# Designing a minibinder against phosphopantetheine adenylyltransferase

The site on phosphopantetheine adenylyltransferase from *Chromobacterium violaceum* posed a mixed chemical problem. A binder had to cover aromatic and aliphatic side chains while also satisfying the polar groups of the neighboring loops, which would otherwise bond to water. All structures and outcomes described here were computed, and none came from a measurement.

The target sequence: MKRAVYAGSFDPVTNGHLWMIREAVELFDELIVAVGVNPDKHCTFSVDERVALLREVTSGFSKLRVDVFENQFLVNYAQSVGANYIVRGIRTASDYEYERTMRYINSDLHPDITTLFLLPPREYAEVSSTMVKGLIGPRGWEGVIRQYLPEPVYRKMLSMYSEQ

The starting 68-residue minibinder: MKLFTIEELVKMSPEDILEAYKKGRASLEQAIRVLIHYNKKGDYKSMYRLVRLFEKDGVDLDWLFGID

In silico complex, binder last:
Amino acid sequence: MKRAVYAGSFDPVTNGHLWMIREAVELFDELIVAVGVNPDKHCTFSVDERVALLREVTSGFSKLRVDVFENQFLVNYAQSVGANYIVRGIRTASDYEYERTMRYINSDLHPDITTLFLLPPREYAEVSSTMVKGLIGPRGWEGVIRQYLPEPVYRKMLSMYSEQ
Amino acid sequence: MKLFTIEELVKMSPEDILEAYKKGRASLEQAIRVLIHYNKKGDYKSMYRLVRLFEKDGVDLDWLFGID
């Protein structure tokens, strides 16, 4: 059994996240899409809303489940659910030095867990929840954000921000 | 420049730990080991505070906890 965790805040889930999910679900026997929770951090959507959107946009995938965790390192969570793999997207050029430091610490915590990095194609490389939220406001923003969001997420963003 | 020990760093505030890091008196590995210390003690307030401080300084530690 090759089980992987793909973790994030998913506040909300974007087409960038969905690309990562589609690729990862094909590489492993099971994918856990795990919502990481920091109670000290303000989020646009509640944990329940984020989980519900994730389940809706991933309903067409077999071998996938959605979970929530907090107050623990991702590697500890992955071990607790019997996952040997963590999947991440590559975001910055400095990932090498960061990964080297993480390798030493992961060896101390959980030497059997492997982190795999995927390189998203150009159209998804810069898509993030923060980027999408930053586009809201200027006239025409509704049309701009549509390209970055799964349809249910887009409708929820419109209902939240278009009222005024 | 001489690094503080982990024992010294865990007695500092998160703000002082970031300052030590910026001055070359603490390494990134040491900061993460302080996070492990906070987590083991259940001091999640200090843990998340240190993560947020490093994030504001351009160092992403959120992914250690599955947060992007």
């Amino acid at each position: 059994m090759k089980r992987a965790v793909y973790a994030g805040s998913f506040d909300p889930v974007t087409n960038g996240h969905l690309w990562m999910i589609r690729e990862a679900v094909e590489l492993f026997d099971e994918l856990i899409v795990a919502v990481g929770v920091n109670p000290d951090k303000h989020c646009t959507f509640s944990v329940d809303e984020r989980v519900a959107l994730l389940r809706e946009v991933t309903s067409g995938f077999s071998k996938l489940r959605v979970d929530v965790f907090e107050n623990q390192f991702l590697v500890n969570y992955a071990q607790s659910v019997g996952a040997n793999y963590i999947v991440r997207g590559i975001r910055t050029a400095s990932d090498y030095e960061y990964e080297r430091t993480m390798r030493y610490i992961n060896s101390d915590l959980h030497p059997d867990i492997t982190t795999l990095f995927l390189l998203p194609p150009r159209e998804y490389a810069e898509v993030s929840s923060t980027m999408v939220k930053g586009l809201i406001g200027p006239r025409g923003w509704e049309g701009v954000i549509r390209q970055y969001l799964p349809e249910p997420v887009y409708r929820k963003m419109l209902s939240m921000y278009s009222e005024q | 420049m001489k690094l503080f020990t982990i024992e010294e760093l865990v007695k500092m505030s998160p703000e002082d730990i970031l300052e030590a890091y910026k001055k070359g008196r603490a390494s990134l590995e040491q900061a993460i080991r302080v996070l492990i210390h906070y987590n083991k003690k259940g001091d999640y307030k200090s843990m998340y505070r240190l993560v947020r401080l490093f994030e504001k300084d351009g160092v992403d530690l959120d992914w250690l906890f599955g947060i992007d």

In the starting model, the binder's helix 3 lay across target Y98, T101, M102, I105 and F73. Its helix 4 met the target loops around N38 and N71, and its C-terminal tail reached toward target G8 and S9. Each mutant was made from the current lead and compared with it.

## Helices 3 and 4

L28K was computed to be unfavorable. The binder's leucine had packed against target Y98, whereas lysine only grazed target T101, and the salt bridge from binder D60 to target R91 disappeared. A charged, flexible side chain was probably a poor substitute beside the aromatic ring.

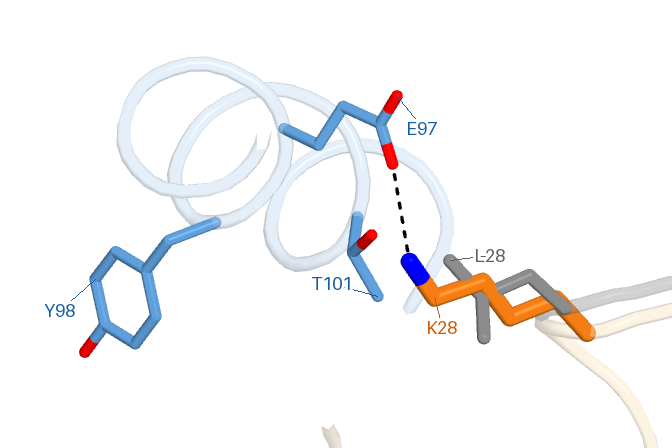
L28K near target E97, Y98 and T101, with the old side chain gray, the new one orange and target residues blue. Here and below, any dashes link polar atoms that lie close in one sampled model; a bond that most other predictions lack is treated as absent in the text.

The double mutant L28S/R33K was far inferior by the score, and no reliable pose emerged. Serine would offer target Y98 much less nonpolar surface than leucine, while binder R33 had made no consistent contact. That made position 28 the likelier cause, although the pair did not separate the effects.

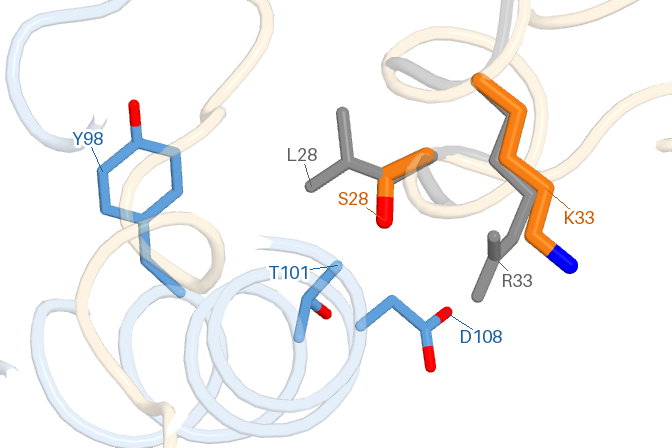
L28S and R33K laid onto the earlier pose, with target Y98, T101 and D108.

Y44N with E55V was computed to be strongly unfavorable. Binder Y44 had rested on target N71 and binder E55 had brushed target K41; neither replacement kept a steady contact. Hydrogen bonds from binder N39 and Y48 to target N71 also went, suggesting that the grip on this loop had loosened.

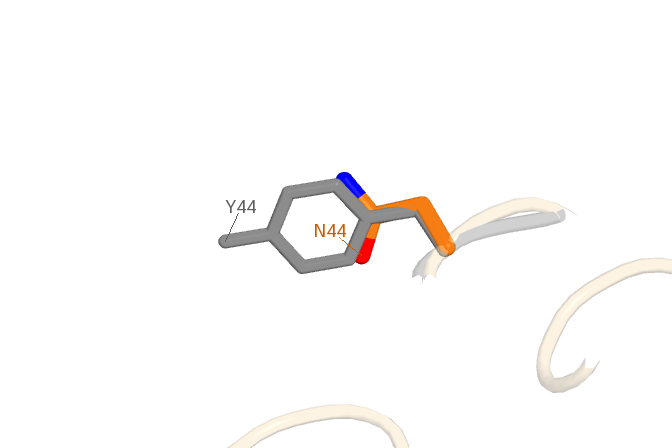
Y44N, with the old binder laid onto the new pose and no target residue near enough to draw.

## The tail and the surrounding loops

I67L was superior by the score and became the current lead. Isoleucine had contacted target G36, N38 and K41. Leucine packed on target G36, V37 and N38 and gained a backbone hydrogen bond to target S9. Moving the branch one carbon away from the main chain may have let the tail settle more closely.

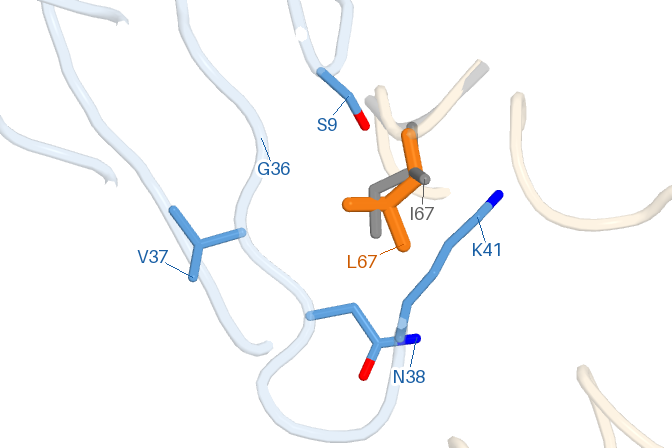
I67L among target S9, G36, V37, N38 and K41.

The computed effect of Y48H was unfavorable. The binder's tyrosine had packed on target N38, P39 and N71, hydrogen-bonding to N71 and to the backbones of both V37 and N71. Histidine bonded to target N38 and N71 and touched D40, but lost both backbone bonds, presumably for lack of reach.

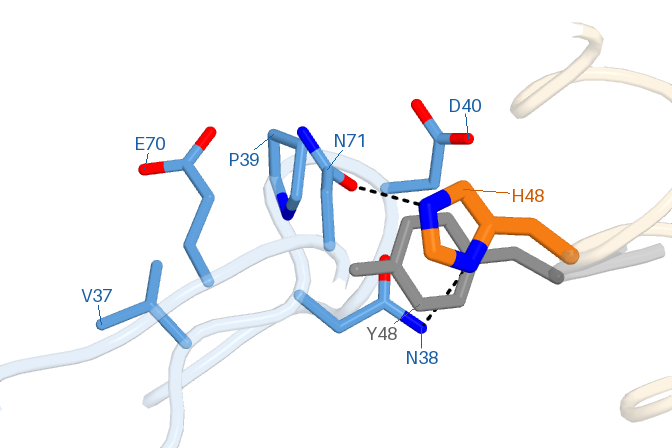
Y48H with target V37, N38, P39, D40, E70 and N71.

Combining L35Y and W63Q gave a much inferior score and no dependable pose. Binder W63 had lain against target R88, Y98 and E99, a broad surface that glutamine could hardly cover. Tyrosine also added bulk where binder L35 had just skimmed target F73, so either mutation could have been responsible.

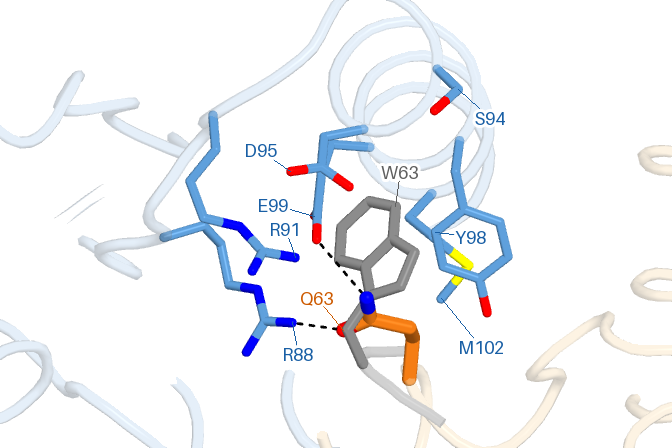
W63Q with target R88, R91, S94, D95, Y98, E99 and M102.

## Around target F73

E29R together with N39V was also computed to be highly unfavorable, leaving the binder's placement uncertain. Binder E29 had packed on target I105, and binder N39 had touched target F73 while bonding to the backbone of N71. Valine's side chain could not make that bond, but the charge reversal may have mattered too.

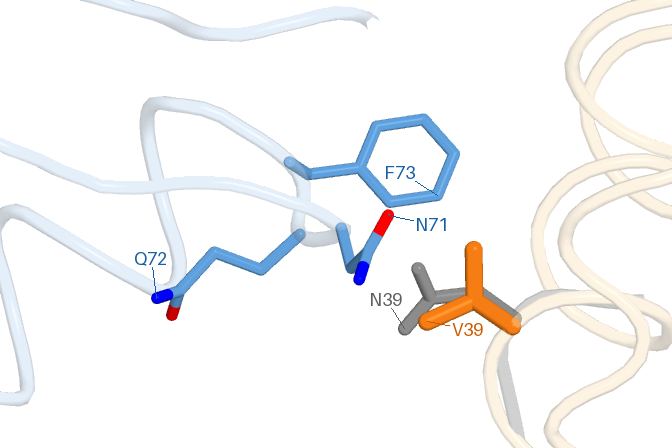
N39V laid onto the earlier pose, beside target N71, Q72 and F73.

By the score, L35A was far inferior. The slight contact with target F73 vanished, as did binder Y48's packing on target N71 and binder L67's bond to target S9, although binder D68 gained a bond to target H17. So large a penalty suggested that leucine helped support the binder's own structure.

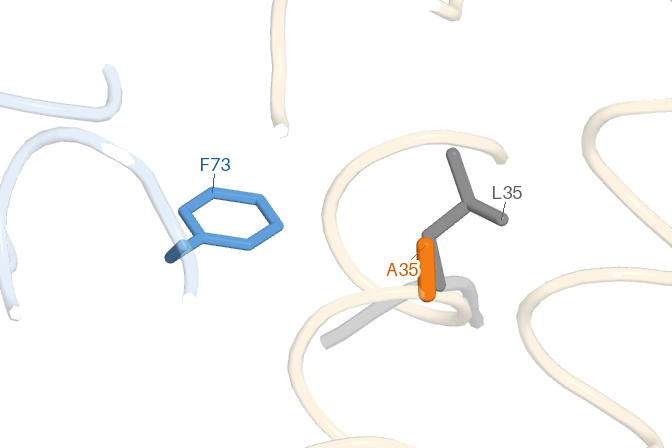
L35A next to target F73.

N39E was computed to be unfavorable. Glutamate packed on target Q72 and F73 and hydrogen-bonded to N76 and the F73 backbone, but gave up asparagine's bond to the N71 backbone. Even a new salt bridge between binder E55 and target K41 did not compensate, so the lost bond may have been particularly useful.

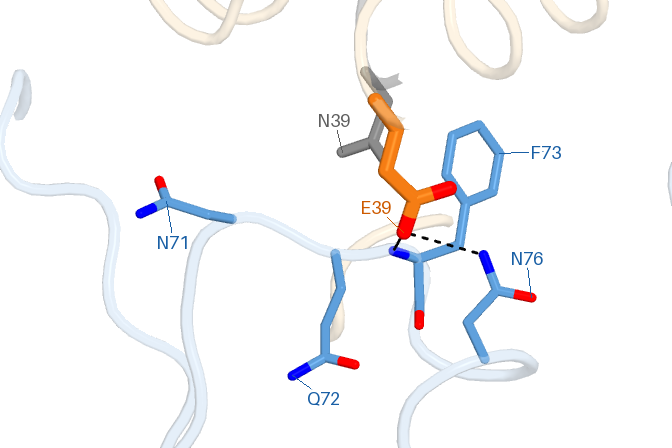
N39E with target N71, Q72, F73 and N76.

L67A proved inferior by the score. Alanine made a backbone hydrogen bond to target R88, but lost the one to S9 and all packing on target G36, V37 and N38. A methyl group was probably too small to fill that space.

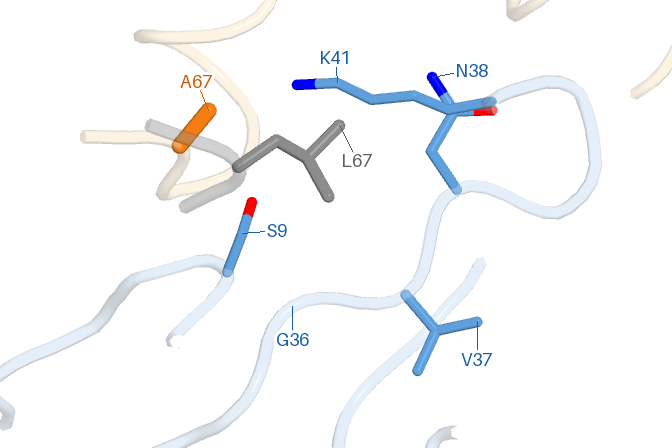
L67A among target S9, G36, V37, N38 and K41.

For L28M with F65Y, the computed outcome was very unfavorable, with no trustworthy pose. Binder L28 had contacted target Y98, and binder F65 had contacted target Q72 and F73. Methionine added flexibility and tyrosine a hydroxyl needing a partner, but neither could be singled out.

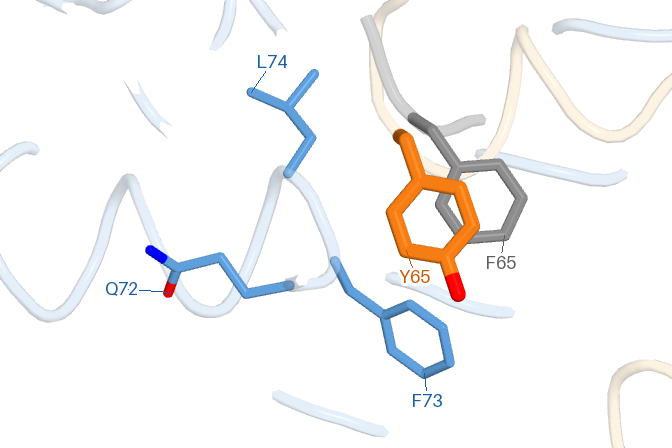
F65Y beside target Q72, F73 and L74.

I36R scored as greatly inferior. Arginine still packed on target F73, as isoleucine had, but binder W63 lost contact with target E99, and binder G66 lost its backbone bond to target G8. Placing a charge against this hydrophobic surface was plausibly costly.

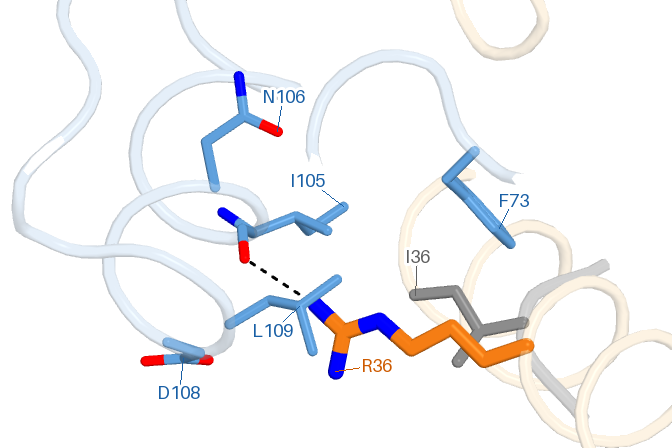
I36R with target F73, I105, N106, D108 and L109.

## The hydrophobic patch and its rim

I36L with D60P was computed to be favorable, and this mutant became the current lead. Leucine kept the contact with target F73 and also reached L109, while proline exchanged a backbone hydrogen bond to target Y98 for packing against it. Binder G66 switched its backbone bonding from target G8 to S9 and G36, and binder D62 lost its salt bridge to target K41. Broader nonpolar coverage may have explained the gain, though neither mutation was tested alone.

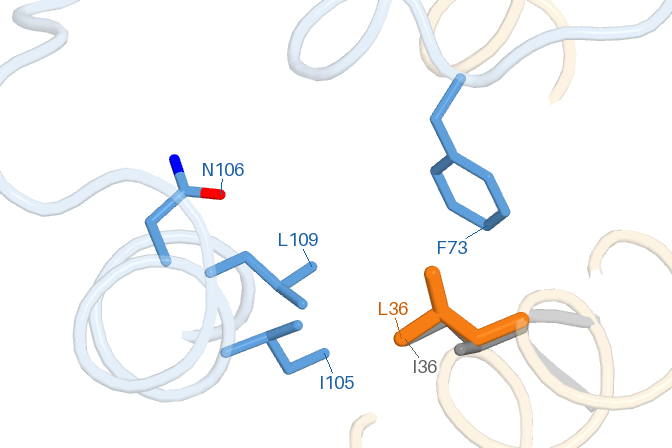
I36L with target F73, I105, N106 and L109.

F65L left the score essentially unchanged, and the current lead was kept. Leucine retained target F73 but not Q72. Binder G66 lost its backbone bonds, while binder M47 gained packing on target N71 and binder Y48 a bond to the backbone of target V37. An aromatic ring seemed dispensable here.

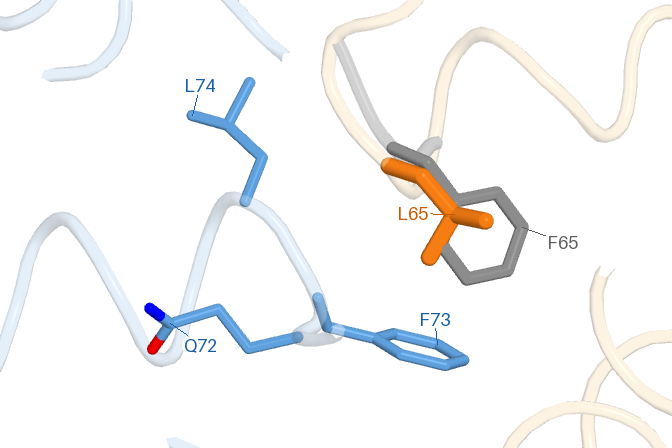
F65L beside target Q72, F73 and L74.

I32L was computed to be severely unfavorable. Both isomers packed on target T101 and I105, so the contacts did not explain the difference. Isoleucine's branching may simply have fitted better.

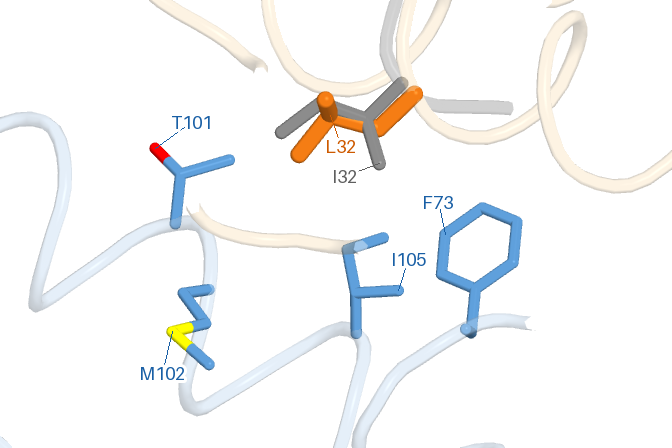
I32L with target F73, T101, M102 and I105.

L35F, too, was far inferior by the score. Leucine had packed on target F73 in the current lead, but with phenylalanine no convincing pose was found. Taken with the alanine mutant, this suggested a space that tolerated neither a much smaller nor a bulkier side chain.

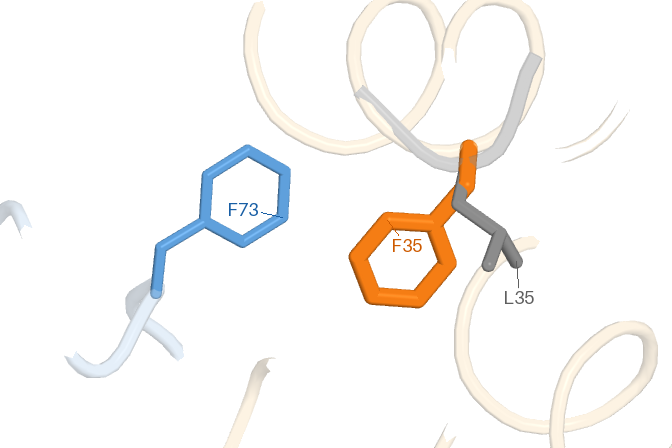
L35F next to target F73.

The computation judged N39Q unfavorable. Like glutamate, glutamine bonded to target N76 and the F73 backbone in place of the N71 backbone. Binder G66 and D68 also lost their backbone bonds to the target. Since both the neutral and the charged replacement fell short, the extra methylene was a likelier problem than charge.

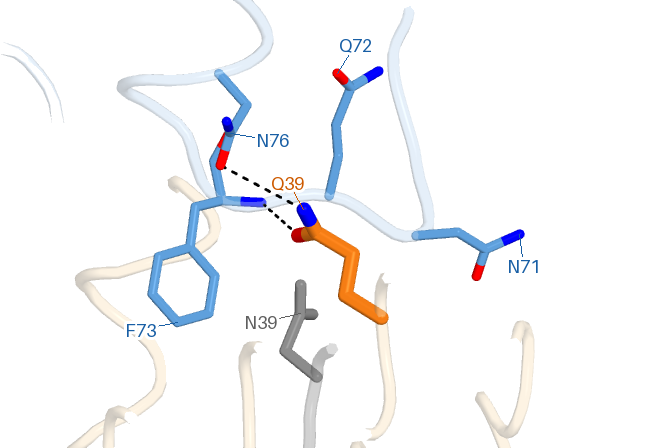
N39Q with target N71, Q72, F73 and N76.

## What the target wants

The best design carried I36L, D60P and I67L. It was far superior to the start by the score, and its interface was predicted with confidence.

Its sequence: MKLFTIEELVKMSPEDILEAYKKGRASLEQAIRVLLHYNKKGDYKSMYRLVRLFEKDGVPLDWLFGLD

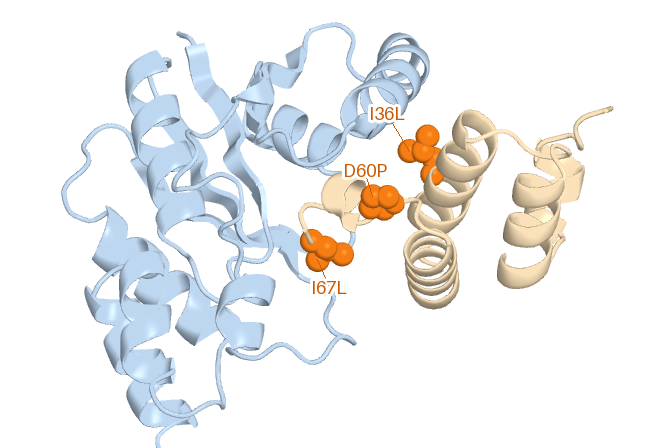
The final complex, with the target pale blue, the binder pale orange and side chains that differ from the start as orange spheres.

The predictions favored closely fitted nonpolar side chains on the binder's helix 3: L28 against target Y98, I32 against T101 and I105, L35 against F73, and L36 against F73 and L109. Binder P60 and W63 added cover on target Y98, although their individual contributions were never isolated.

At the target's N71 loop, the models preferred polar groups of a particular reach, the short amide of binder N39 and the long phenol of binder Y48, with binder Y44 packed alongside. In the tail, they favored leucine at 67 against target G36, V37 and N38, flanked by backbone hydrogen bonds to target S9. Binder position 65 accepted phenylalanine or leucine.

The predictions argued against positive charge at binder positions 28 and 36, marked changes of size at 35, longer side chains at 39 and shorter ones at 48 or 67. Even isomers were not interchangeable: the models favored leucine at 67 but isoleucine at 32.